Side-chain changes in a nanobody against FlgD

The target is the flagellin biosynthesis protein FlgD: MKKYIKYTVLVLVLGLFANQAIAQTSKYKCMLQMSNYVGEGAYIVVSLINPKGQYEKTLYVMGDDKKWYKDIKEWYKFYNKKKKVDAKTGASVAGGDRSVTVLEIDDSKLNAGYKIRFESAVENQKYHVTDVEIPLTTEGLAEKAEGKGYIRFVKLSKM

The starting nanobody, numbered sequentially along its chain, is: EVQLVESGGGLVQPGRSLTLSCAASGFTFSSSVMGWYRQAPGKQRELVAAIRDTLTYYADSVKGRFTISRDNAKNSIYLQMNSLRPEDTALYYCARINLGRRGGSYTYWGQGTQVTVSS

All structures here, and all verdicts on whether a change strengthens, weakens or preserves binding, are computed rather than measured.

1. What does L99->T do in the binder's CDR3? It is predicted to improve binding and becomes the running best. Leucine and threonine both merely graze target G39, G41 and A94, so the contacts do not explain the gain. A smaller, more polar side chain may suit a spot with so little to pack against.

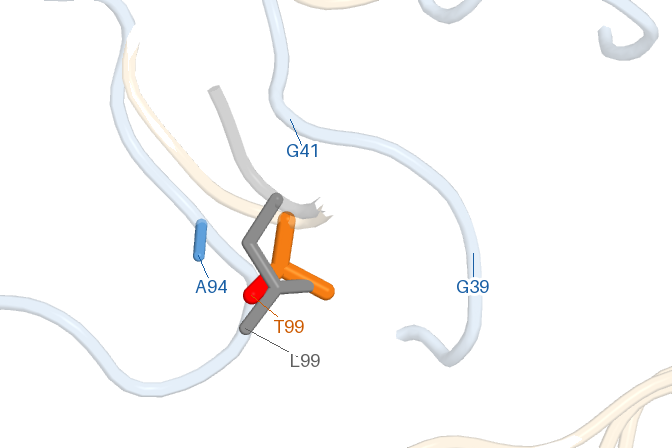
Close-up of L99->T with target G39, G41 and A94, showing the old side chain in gray, the new one in orange and target residues in blue. These views use one predicted model apiece and draw its polar contacts as dashes; the discussion ignores those that don't recur across predictions.

2. How does R102->S fare, further along CDR3? It is predicted to be neutral and is not kept. In the running best the arginine has no stable partner, and serine only brushes target D64 and A91, so little is lost or gained.

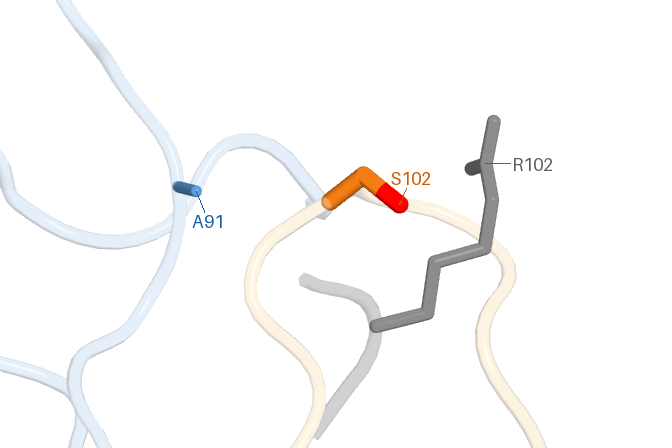
Close-up of R102->S with target A91, the old binder laid onto the new pose.

3. What about L55->Y + R102->S + G103->R? This variant ranks higher, and all three changes carry forward. In CDR2, leucine rested against target N36; tyrosine keeps that packing and adds a hydrogen bond, a good match for a polar residue. Binder positions 102 and 103 had no lasting contacts, whereas S102 now skims target Y43, D64 and D65, and R103 skims D65. The tyrosine is a plausible contributor, but its effect is not isolated.

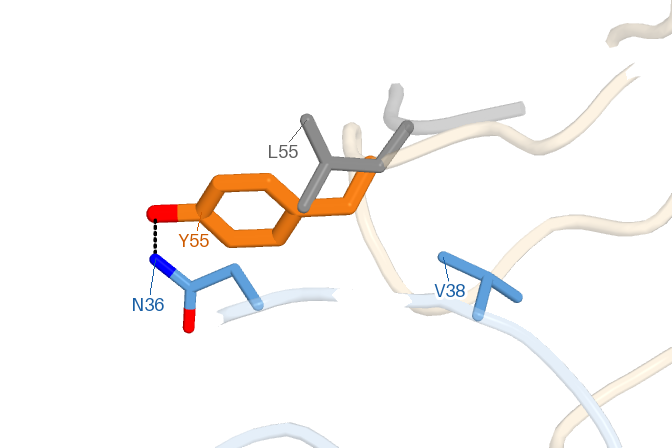
Close-up of L55->Y with target N36 and V38.

4. What happens next door, with T56->G? The variant ranks far lower. Either residue makes only glancing contact with target V38, yet binder Y55 loses its hydrogen bond to target N36. Glycine frees the backbone, so threonine may serve to hold CDR2 in shape.

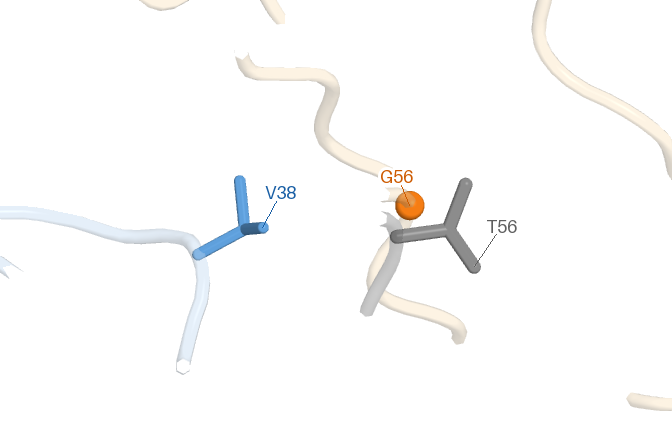
Close-up of T56->G with target V38.

5. How does CDR2 respond to I51->L + Y55->F + T56->S? Together they are expected to hurt. Binder positions 51 and 56 stay at the fringe of target V38. Phenylalanine still lies against target N36 but lacks the hydroxyl for a hydrogen bond. That is the visible loss, though replacing two beta-branched residues could also matter.

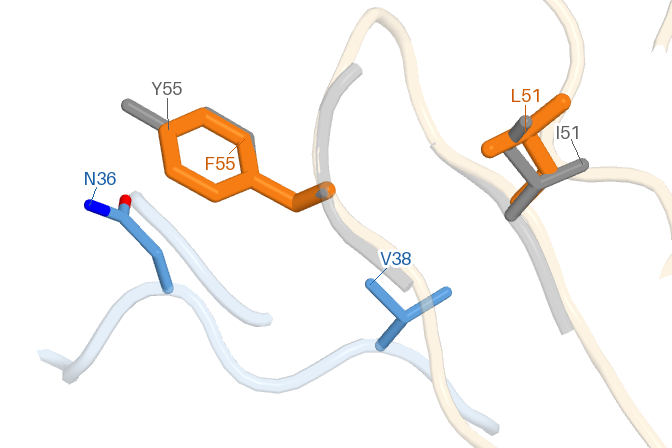
Close-up of Y55->F + I51->L with target N36 and V38.

6. Where does V33->I + N98->D + R101->G land? It ranks lower than the running best. Binder R101 formed salt bridges with target E40, D71 and E123, packed against G41, Y43, W68 and E123, and made a backbone hydrogen bond to Y43. Glycine gives all this up and just grazes target A91 and S92. Binder D98 also loses the backbone hydrogen bond to target G41, while position 33 in CDR1 remains marginal. Either CDR3 loss could account for the drop.

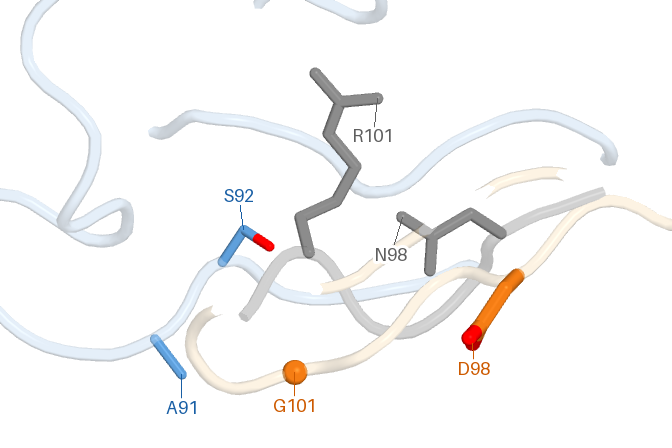
Close-up of R101->G + N98->D with target A91 and S92, the old binder laid onto the new pose.

7. What follows from Y55->L + Y57->R? The pair is predicted to impair binding severely. Binder Y55 hydrogen-bonded to target N36, and Y57 lay against target V38 and Q125. The variant cannot be placed reliably on the target, so its contacts are unknown. A flexible, charged arginine may be a poor substitute for a ring beside valine.

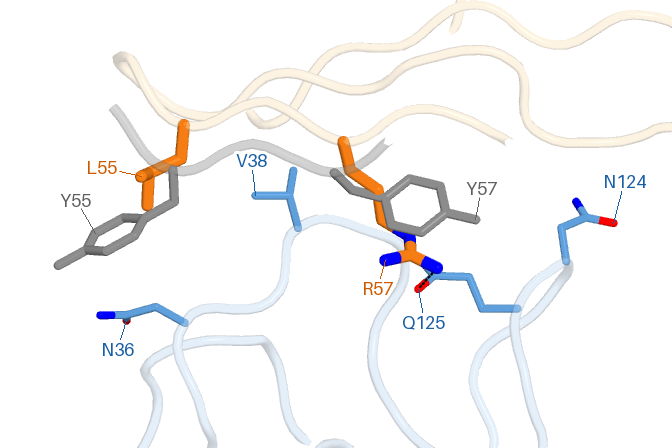
Close-up of Y57->R + Y55->L with target N36, V38, N124 and Q125.

8. And Y57->N + R101->V? This variant ranks far lower, with no trustworthy bound arrangement. It removes both the ring that covered target V38 and Q125 and the positive charge that met target E40, D71 and E123. Short replacements probably cannot fill either role, though their effects cannot be separated here.

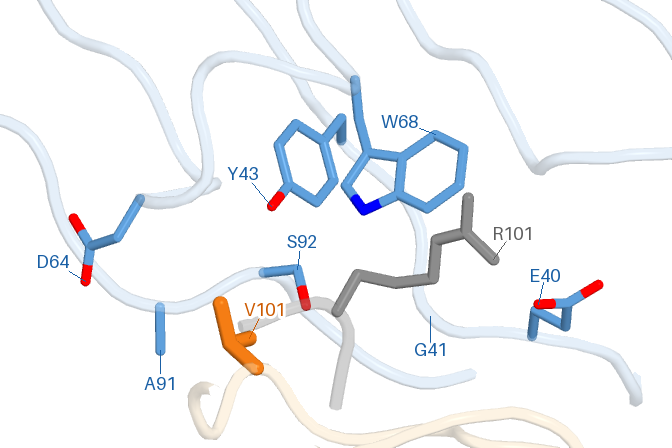
Close-up of R101->V with target E40, G41, Y43, D64, W68, A91 and S92.

9. What does Y57->Q do alone? It is predicted to be deleterious. Glutamine still packs against target V38 and adds a hydrogen bond to its backbone, but leaves Q125, and binder Y55 loses its bond to target N36. New contacts from binder framework residues Y37 and L47 to the target's N124 and Q125 region do not compensate. The broad aromatic ring seems to be worth more here than an extra polar bond.

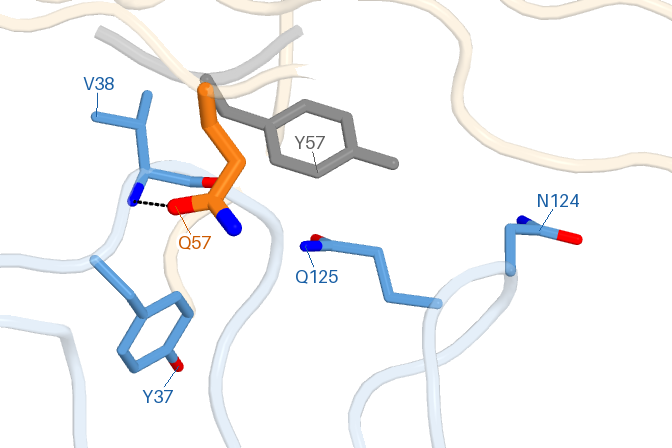
Close-up of Y57->Q with target Y37, V38, N124 and Q125.

10. How does Y55->L + N98->A + G100->R compare? It ranks about level, so the running best stands. Leucine keeps the packing against target N36 without the hydrogen bond. Alanine preserves the bond to target G41, which runs between backbones. Binder G100 only brushed target S92, whereas arginine forms a salt bridge with target D97. A gain and a loss may be cancelling.

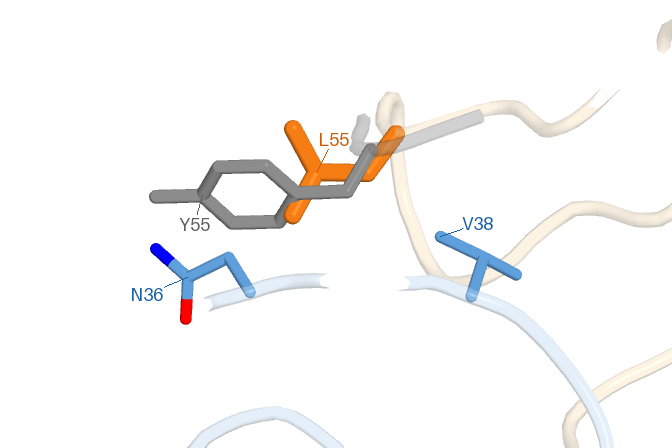
Close-up of Y55->L with target N36 and V38.

11. What if the combination is Y55->L + I97->L + N98->A? This one is expected to hurt. Again the hydrogen bond to target N36 goes and the backbone bond to G41 stays. Binder L97 packs against target G39 and E40 just as isoleucine did. The difference from the previous variant could reflect leucine's shape or the absence of the R100 salt bridge.

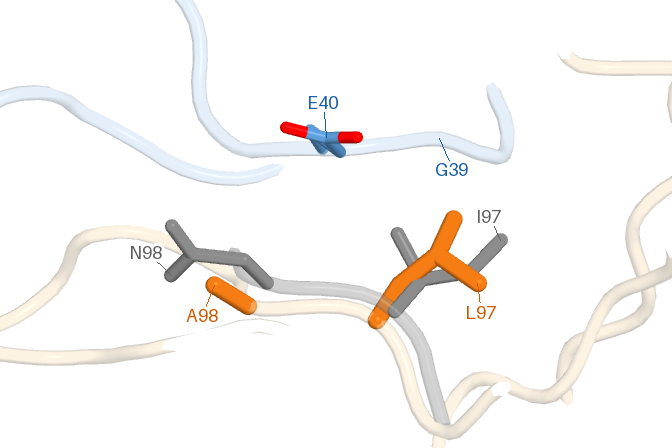
Close-up of I97->L + N98->A with target G39 and E40.

12. What comes of D53->E + R101->K? The pair is predicted to be beneficial and joins the running best. Neither acid at binder position 53 holds a contact with the target. Lysine retains the salt bridge to target E40, the packing against G41, Y43 and W68, and the backbone hydrogen bond to Y43, but lets go of D71 and E123. These contacts do not explain the gain, and neither change can take the credit alone.

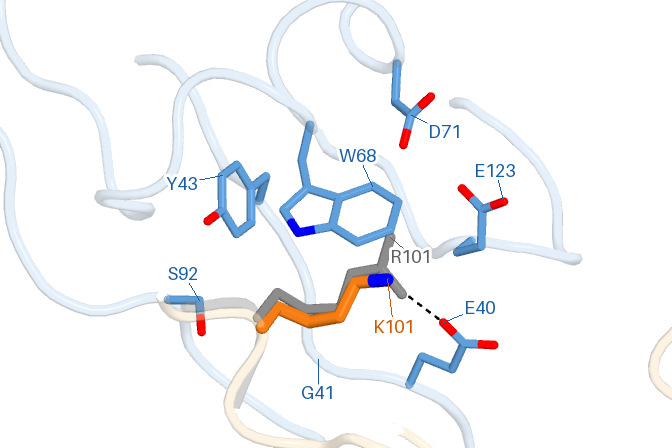
Close-up of R101->K with target E40, G41, Y43, W68, D71, S92 and E123.

13. How does Y57->N + I97->L + K101->R turn out? It ranks far lower. Asparagine keeps the packing against target V38 and hydrogen-bonds to its backbone and to Q125, while L97 meets target G39 as well as E40. But R101 leaves the lysine's site and only skims target D97. Hydrogen bonds from binder Y37, R52 and Y55 to target E40, Y37 and N36, respectively, disappear, although binder T107 gains one to E40. The interface appears broadly disturbed.

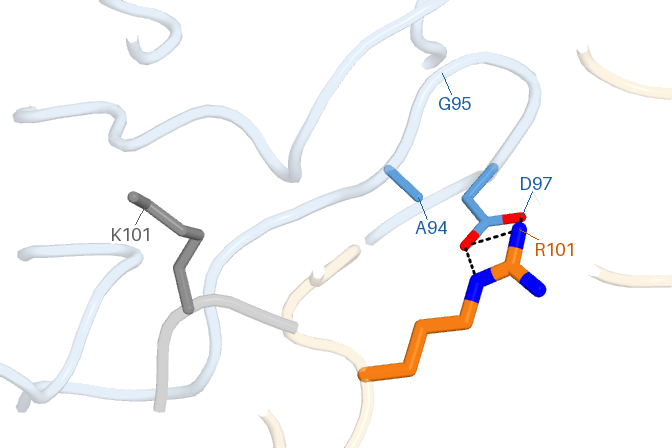
Close-up of K101->R with target A94, G95 and D97, the old binder laid onto the new pose.

14. What should we expect of V33->T + I51->N + K101->R? The prediction is strongly deleterious. Binder positions 33 and 51 keep their faint contacts around target V38, while R101 moves from the E40 site to target A94 and D97. Arginine occupied the E40 site in earlier variants, so it is not inherently unsuitable. The polar replacements at 33 and 51 may instead unsettle the packing that supports the binder's loops.

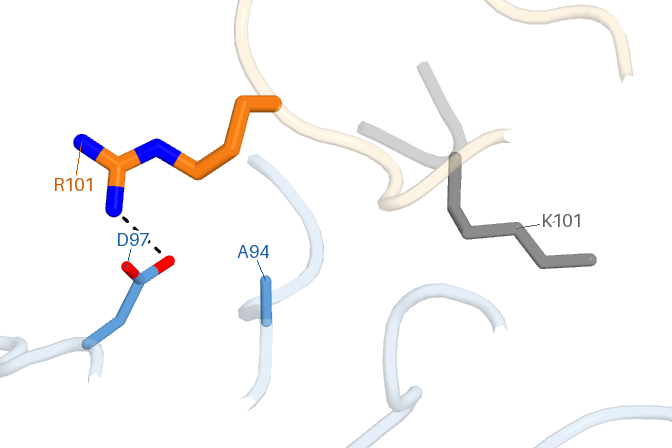
Close-up of K101->R with target A94 and D97, the old binder laid onto the new pose.

15. What is the effect of Y55->A + N98->S? It is predicted to impair binding greatly. Alanine loses both the packing and the hydrogen bond at target N36 and merely grazes V38. Serine brushes target E40 and G41 without the backbone bond. Binder T99 gains packing against target A94, but K101 loses its contacts with G41, Y43 and W68. Since A98 kept the backbone bond earlier, a shift in CDR3 seems likelier than a strict need for asparagine.

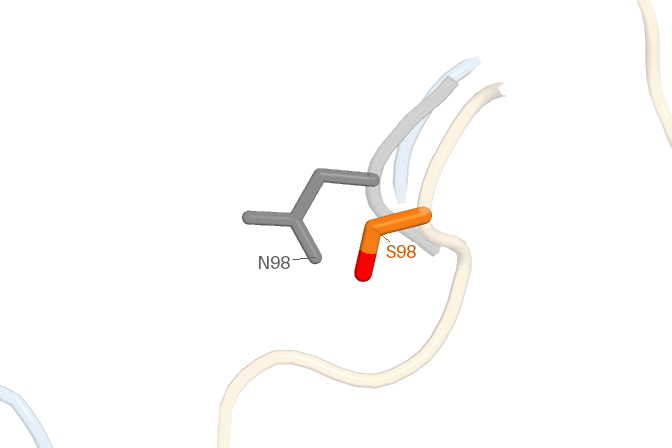
Close-up of N98->S, with no target residue near enough to be drawn.

The best design overall is variant 12, which ranks far higher than the start and has a confidently predicted interface. It carries D53->E + L55->Y + L99->T + R101->K + R102->S + G103->R.

Its sequence is: EVQLVESGGGLVQPGRSLTLSCAASGFTFSSSVMGWYRQAPGKQRELVAAIRETYTYYADSVKGRFTISRDNAKNSIYLQMNSLRPEDTALYYCARINTGKSRGSYTYWGQGTQVTVSS

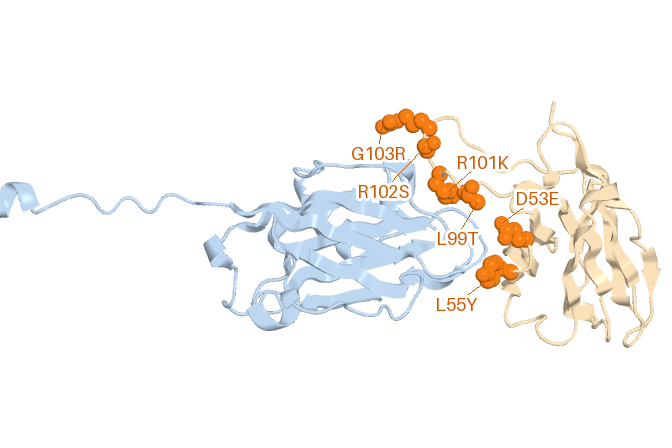
The whole final complex, with the target pale blue, the binder pale orange and side chains that differ from the start as orange spheres.

So what does FlgD want from a binder? In CDR2, the predictions favor tyrosine at 55, packing and hydrogen-bonding at target N36, and tyrosine at 57, covering target V38 and Q125. Beside them, binder R52 bonds to the backbone of target N36 and Y37. From the framework, Y37 bonds to target E40 and L47 rests against target N124.

In CDR3, they favor isoleucine at 97 against target E40, a backbone at 98 placed to bond with target G41, and threonine over leucine at 99. Position 101 calls for a long, positive side chain, lysine in the best design, that pairs with target E40 and lies along G41, Y43 and W68. Binder G100 and R103 extend the modelled interface to target S92, D64 and D65.

The predictions argue against glycine at binder position 56 and against trading the ring at 57 for a polar side chain. Less certainly, because these changes came in combinations, they also disfavor small residues at 55 or 101 and replacements for V33, I51 or I97.